Side-chain swaps in a nanobody directed at a DUF1971 domain

The nanobody covers a surface of the target, a DUF1971 domain-containing protein from Alphaproteobacteria, where strands bearing aromatic and aliphatic side chains meet loops rich in proline and polar residues. The complexes described here are computer models, and every outcome drawn from them is a prediction rather than a measurement.

The target sequence is MSDPDIQVSRAQPYRSTPIFDENSLPVALRERHDTKPGVWGLIRVLEGRLKLTILDPLYEAILEPDRPGVVIPQQPHFVTPIGAMKMQVDFYKEPPSTEP

The starting nanobody is QVQLVESVGGLVQPGDSLRLSCAASGPRFEYYEMAWFRQVPGKEREFVSHISLGGRTSYADSVEGRFTISRDSAKRTVYLQMNTLAPEDTAAYYCAAVLPQLNIPPSERRPVSWGQGTLVTVSS

Numbering is sequential along each chain, without an antibody scheme. Of the binder's three recognition loops, CDR1 initially meets the target's Asp56, Trp40 and Ile72, CDR2 reaches Trp40, Pro95 and Glu99, and CDR3 stretches from Tyr59 to Leu42 and Pro68. Every swap is in the binder, and each trial is built on and compared with the running best, initially this starting design.

The first trial swaps arginine 28 to tyrosine in CDR1 and leucine 99 to phenylalanine in CDR3, which is predicted to impair binding severely. Arg28 forms a salt bridge with the target's Asp56 and rests on Ile72 and Gln75, whereas Tyr28 offers only a hydrogen bond to Gln74. Phe99 keeps the leucine's contact with the target's Tyr59 and adds Ile54, Pro57 and Gln75, but leaves Ile72. Both positions thus give up Ile72, which may contribute.

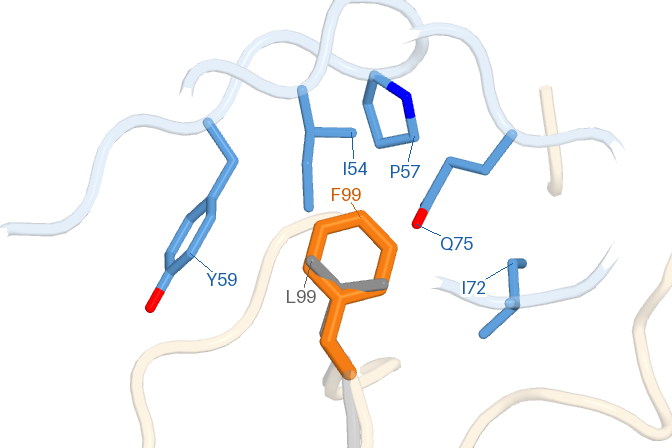
Leucine 99 to phenylalanine near Ile54, Tyr59 and Ile72, with the old side chain gray, the new one orange and target residues blue. Only one of the repeated predictions is pictured each time, with dashes for its possible hydrogen bonds; only those that persist from model to model count as bonds in the text.

Trial 2 takes tyrosine 32 to phenylalanine in CDR1 and arginine 110 to tyrosine in CDR3, and is expected to hurt. Phe32 stays on the target's Ile72 and gains Pro57. Tyr110 lies against the target's Tyr59 as the arginine does, but lacks its hydrogen bond to the Glu60 backbone. That loss is a plausible cost, as is the departure of the binder's Arg28 from Gln75 and Leu99 from Ile72.

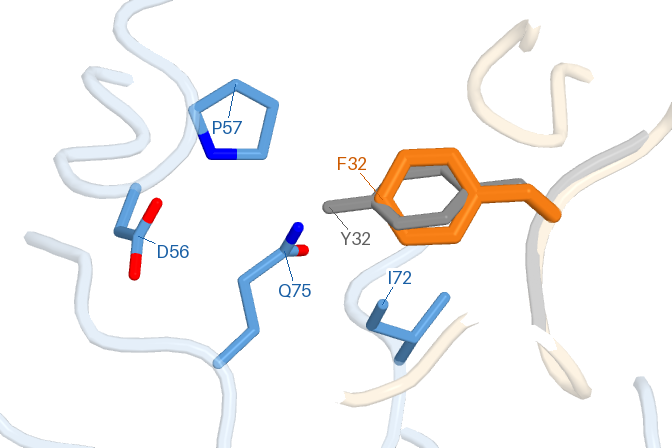
Tyrosine 32 to phenylalanine, with the target's Pro57 and Ile72.

In trial 3, leucine 99 to asparagine and asparagine 103 to tyrosine, both in CDR3, are predicted to be advantageous. Leu99 makes only nonpolar contact with the target's Tyr59 and Ile72. Asn99 keeps Ile72 and hydrogen bonds to the Val70 backbone and to Gln75, suggesting that an amide can satisfy polar groups within this largely hydrophobic patch. Tyr103 trades a hydrogen bond to the target's Asp66 backbone for contact with Pro68 and Thr98, and aromatic rings often sit well on proline. Both swaps enter the running best.

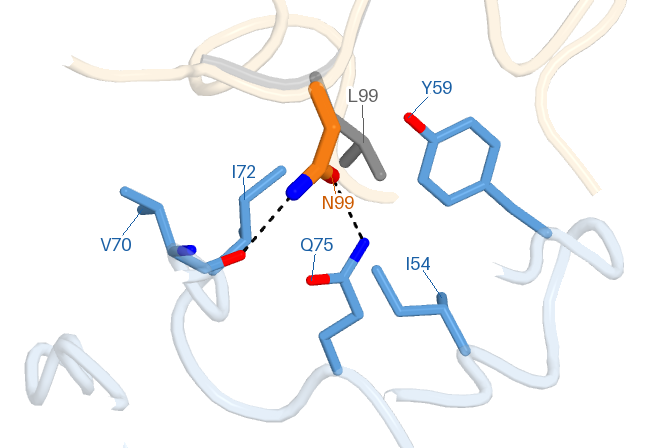
Leucine 99 to asparagine among the target's Val70, Ile72 and Gln75.

Trial 4 combines tyrosine 31 to leucine in CDR1 with glutamine 101 to valine in CDR3, a design much less likely to bind, by the model. Tyr31 lies across the target's Trp40, Ile72 and Pro73, while Gln101 only grazes Tyr59 and Val70. The variant has no reliable modeled position, so its contacts cannot explain the result.

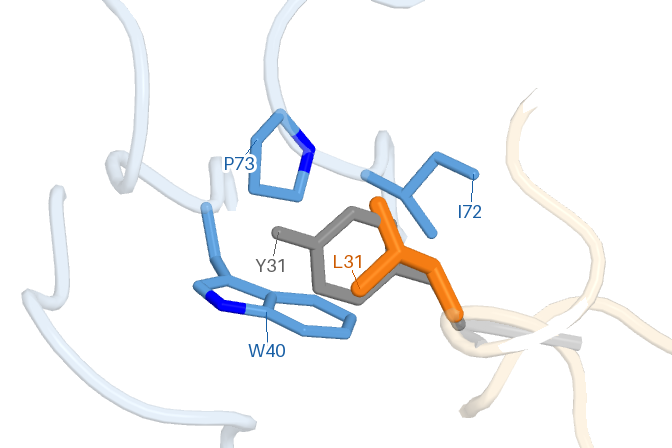
Tyrosine 31 to leucine beside the target's Trp40, Ile72 and Pro73.

Swapping tyrosine 31 to asparagine, with glycine 54 to arginine in CDR2, is predicted to improve binding in trial 5. Asn31 releases the target's Pro73 but still meets Trp40 and Ile72, so a ring seems unnecessary here. Gly54 has no steady partner, whereas Arg54 reaches the target's Glu94 to form a salt bridge. Charge pairing may explain the gain, though neither swap is tested alone. Both are carried forward.

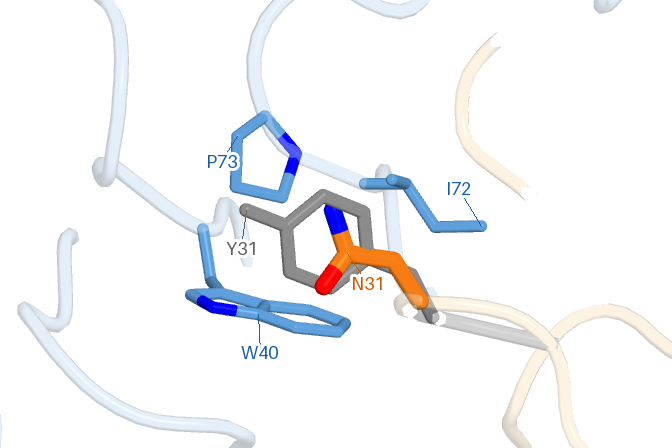
Tyrosine 31 to asparagine, with the target's Trp40, Ile72 and Pro73.

Trial 6 swaps leucine 53 to lysine in CDR2 and leucine 102 to glycine in CDR3, and is predicted to be very damaging. Leu53 nestles against the target's Trp40 and Pro95, and Leu102 against Leu42, Pro68 and Ser97. The model cannot place the variant with confidence. Putting a charge at one nonpolar contact and removing the side chain from the other probably weakens both.

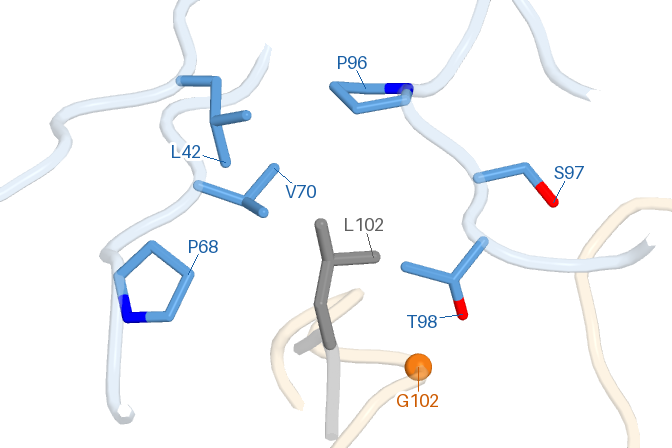
Leucine 102 to glycine, overlaid on the earlier design's pose, near the target's Leu42, Pro68 and Ser97.

Leucine 53 to tryptophan and leucine 102 to glutamine, in trial 7, are expected to hurt badly. Trp53 retains the target's Pro95 but loses Trp40. Gln102 leaves Leu42 and Pro68 for the area around Arg10 and Ser97, hydrogen bonding to Tyr92 and the backbones of Ala11 and Pro96. The whole binder shifts, and its Asn31 also loses Trp40. The new polar contacts apparently fail to replace the hydrophobic ones.

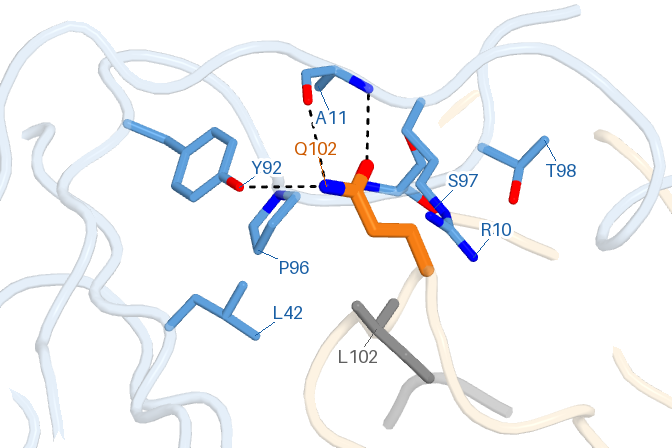
Leucine 102 to glutamine, with the target's Ala11, Leu42, Tyr92 and Pro96.

Trial 8 swaps valine 112 to isoleucine and serine 113 to lysine at the end of CDR3, and is predicted to be helpful. Ile112 preserves the valine's contacts with the target's Pro57 and Tyr59, and with its extra carbon also reaches Ile54. Lys113 settles against Pro57, which the serine only brushes. Fuller coverage of this nonpolar patch is the likely benefit, and both swaps join the running best.

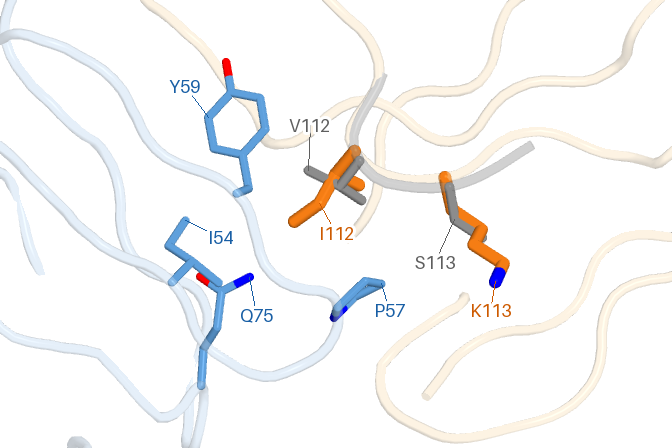
Valine 112 to isoleucine and serine 113 to lysine by the target's Ile54, Pro57 and Tyr59.

For trial 9, leucine 53 to tryptophan is paired with arginine 54 to serine, and the prediction is harmful. Trp53 again keeps the target's Pro95 without Trp40. Arg54 no longer shows its salt bridge in the running best and merely skims the target's loop around Pro95 and Glu99, while Ser54 makes no lasting contact. Losing Trp40 is the clearer structural change, although removing a positive charge near glutamates may also matter.

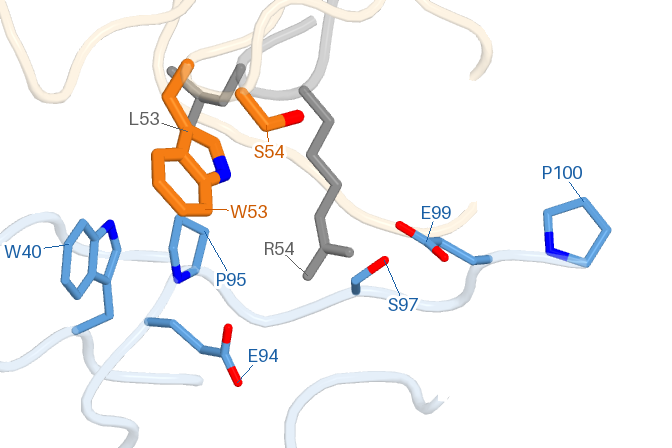
Leucine 53 to tryptophan and arginine 54 to serine near the target's Trp40, Pro95 and Glu99.

Trial 10 introduces glutamine 101 to isoleucine and leucine 102 to histidine, which are predicted to impair binding greatly. Gln101 by now hydrogen bonds to the target's Tyr59, something an isoleucine side chain cannot do. His102 abandons Leu42, Pro68 and Ser97 for the target's Glu99. Neighboring CDR3 contacts rearrange too, with the binder's Pro100 moving from Ile72 to Trp40, suggesting a poorer seat for the loop.

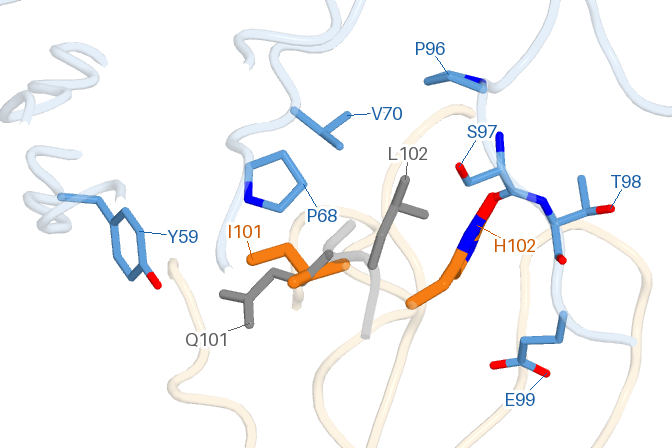
Leucine 102 to histidine and glutamine 101 to isoleucine, with the target's Tyr59, Pro68 and Glu99.

With tyrosine 32 to lysine and serine 52 to glycine in CDR2, trial 11 is far less likely to bind, by the model. Tyr32 covers the target's Ile72, and Ser52 hydrogen bonds to the target's Glu99. No dependable complex emerges for the variant, but lysine is a poor partner for isoleucine and glycine lacks the hydroxyl, so either swap could be costly.

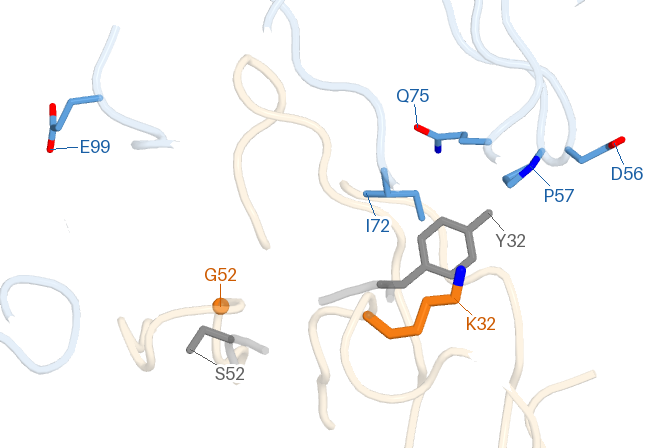
Tyrosine 32 to lysine and serine 52 to glycine, with the target's Ile72 and Glu99.

In trial 12, arginine 54 to leucine and proline 111 to glutamate in CDR3 are predicted to be highly damaging. Both original residues touch the target only lightly, Pro111 at Tyr59, and the variant's placement is uncertain, so contacts explain little. The pair makes the binder more negative against an acidic target, and losing proline may loosen CDR3.

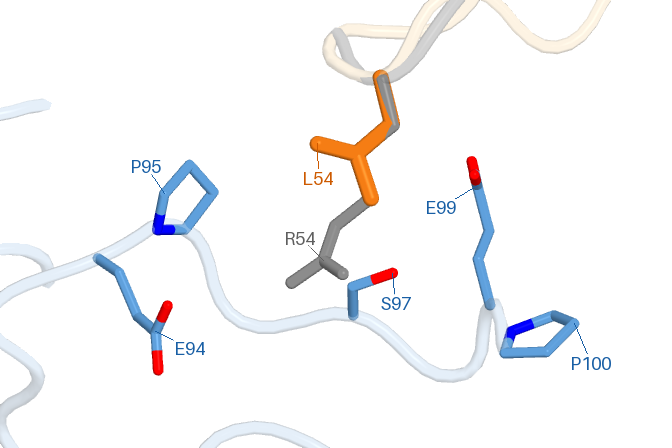
Arginine 54 to leucine, superimposed on the earlier design's pose, near the target's Glu94, Pro95 and Glu99.

Trial 13 swaps arginine 28 to tyrosine and leucine 102 to isoleucine, and is predicted to be tolerated, with essentially no change. Tyr28 forfeits the salt bridge to the target's Asp56 but keeps Ile72, Gln75 and a hydrogen bond to the Gln74 backbone. Ile102 loses Ser97 yet holds Leu42 and Pro68. The salt bridge therefore seems dispensable here, casting some suspicion on Phe99 in the first trial, although the background differs. Neither swap is retained.

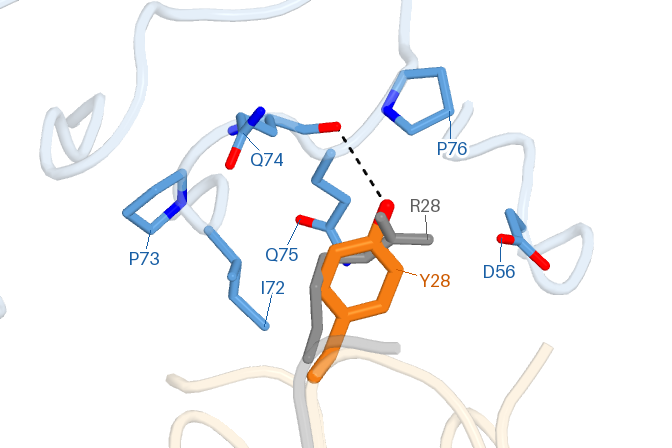
Arginine 28 to tyrosine beside the target's Asp56, Ile72, Gln74 and Gln75.

Asparagine 31 to valine with leucine 102 to tyrosine, trial 14, is expected to hurt substantially. The model finds no convincing arrangement for this variant. Valine removes the amide beside the target's Trp40 and Ile72, and tyrosine may be too bulky for the leucine's place between Leu42 and Pro68.

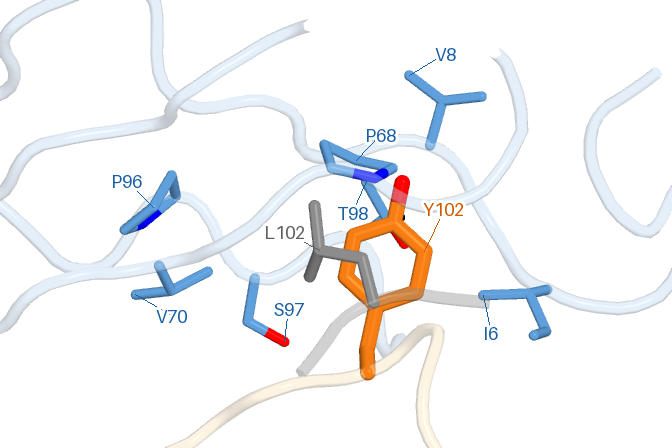
Leucine 102 to tyrosine among the target's Pro68, Val70 and Ser97.

Trial 15 takes asparagine 31 to isoleucine and asparagine 99 to serine, and is predicted to be very harmful. Ile31 meets the target's Trp40 and Ile72 just as the asparagine does. Ser99 keeps the hydrogen bond to Gln75 but not that to the Val70 backbone, perhaps because it is too short. The binder shifts, and its framework residue Gln1 comes away from the target's Asp56 and Pro57.

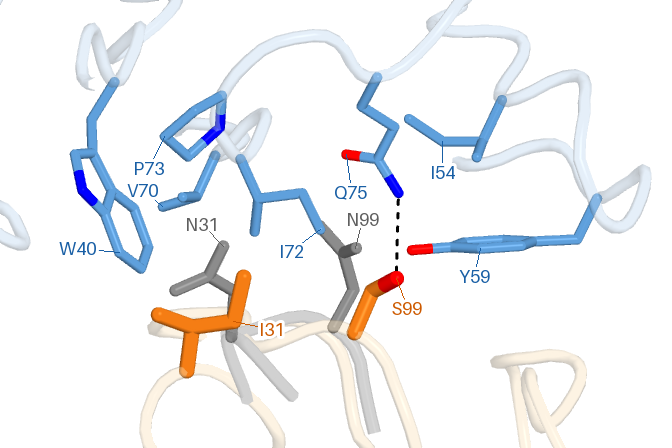
Asparagine 99 to serine and asparagine 31 to isoleucine, with the target's Trp40, Val70, Ile72 and Gln75.

In trial 16, arginine 28 to tryptophan and leucine 53 to phenylalanine are predicted to impair binding sharply. Trp28 spreads over the target's Asp56, Ile72 and the stretch from Gln74 to Pro76, but makes none of the arginine's polar bonds. Phe53, like tryptophan before it, touches Pro95 and misses Trp40, suggesting that rings fit this position less well than leucine.

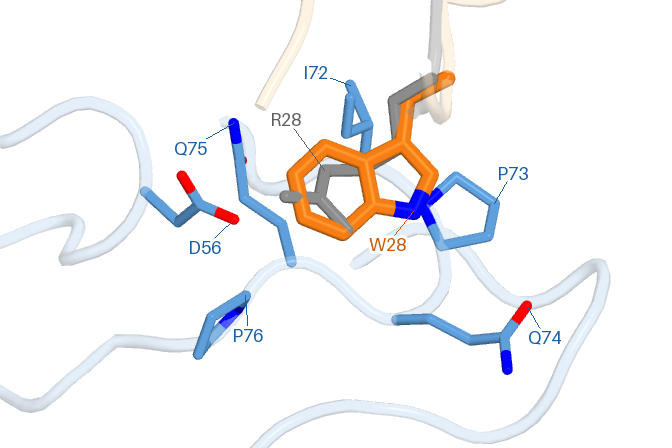
Arginine 28 to tryptophan near the target's Asp56, Ile72 and Gln74.

Trial 17 joins asparagine 99 to serine with leucine 102 to tyrosine, and is expected to hurt considerably. Ser99 loses the hydrogen bonds to the target's Val70 and Gln75. Tyr102 lies on Val70, Pro96 and Ser97, away from Leu42 and Pro68. Either change could loosen the hold of CDR3.

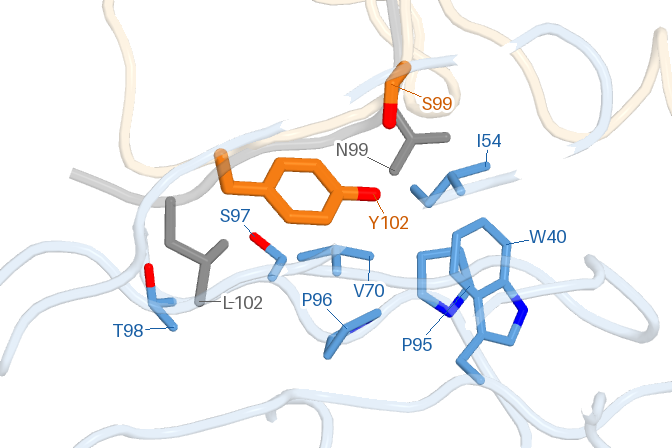
Leucine 102 to tyrosine and asparagine 99 to serine, with the target's Val70, Pro96 and Ser97.

The best design overall is that of trial 8, which carries Asn31, Arg54, Asn99, Tyr103, Ile112 and Lys113. It is predicted to bind far better than the start, and its interface is modeled with confidence.

Its sequence is QVQLVESVGGLVQPGDSLRLSCAASGPRFENYEMAWFRQVPGKEREFVSHISLRGRTSYADSVEGRFTISRDSAKRTVYLQMNTLAPEDTAAYYCAAVNPQLYIPPSERRPIKWGQGTLVTVSS

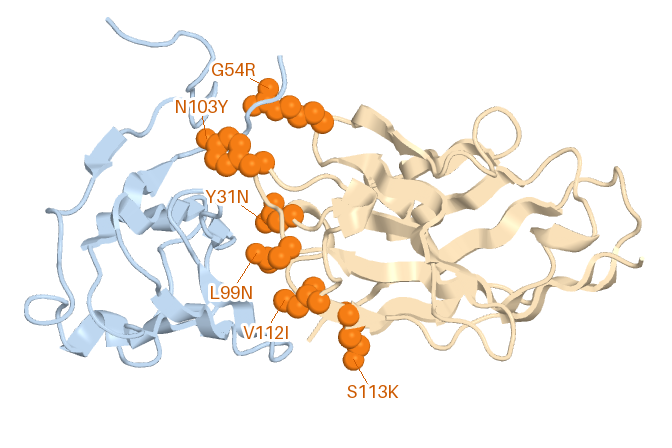
The final complex, with the target pale blue, the binder pale orange and side chains that differ from the start as orange spheres.

The predictions favor a binder that covers this target's nonpolar patches with closely fitting aliphatic side chains: leucine at 53 against Trp40 and Pro95, leucine or isoleucine at 102 against Leu42 and Pro68, and isoleucine at 112 against Ile54, Pro57 and Tyr59. They favor asparagine at 99 for the target's Val70 backbone and Gln75, asparagine at 31 beside Trp40, tyrosines at 32 and 103 on Ile72 and Pro68, and arginine at 54 near the acidic loop. Ser52, Gln101 and Arg110 supply hydrogen bonds that appear worth keeping, while position 28 accommodates arginine or, in one setting, tyrosine. Since all swaps come in pairs, these individual preferences remain inferences. The predictions disfavor rings or lysine at 53, rings, glutamine or glycine at 102, serine or phenylalanine at 99, and aliphatic replacements at 31 and 101.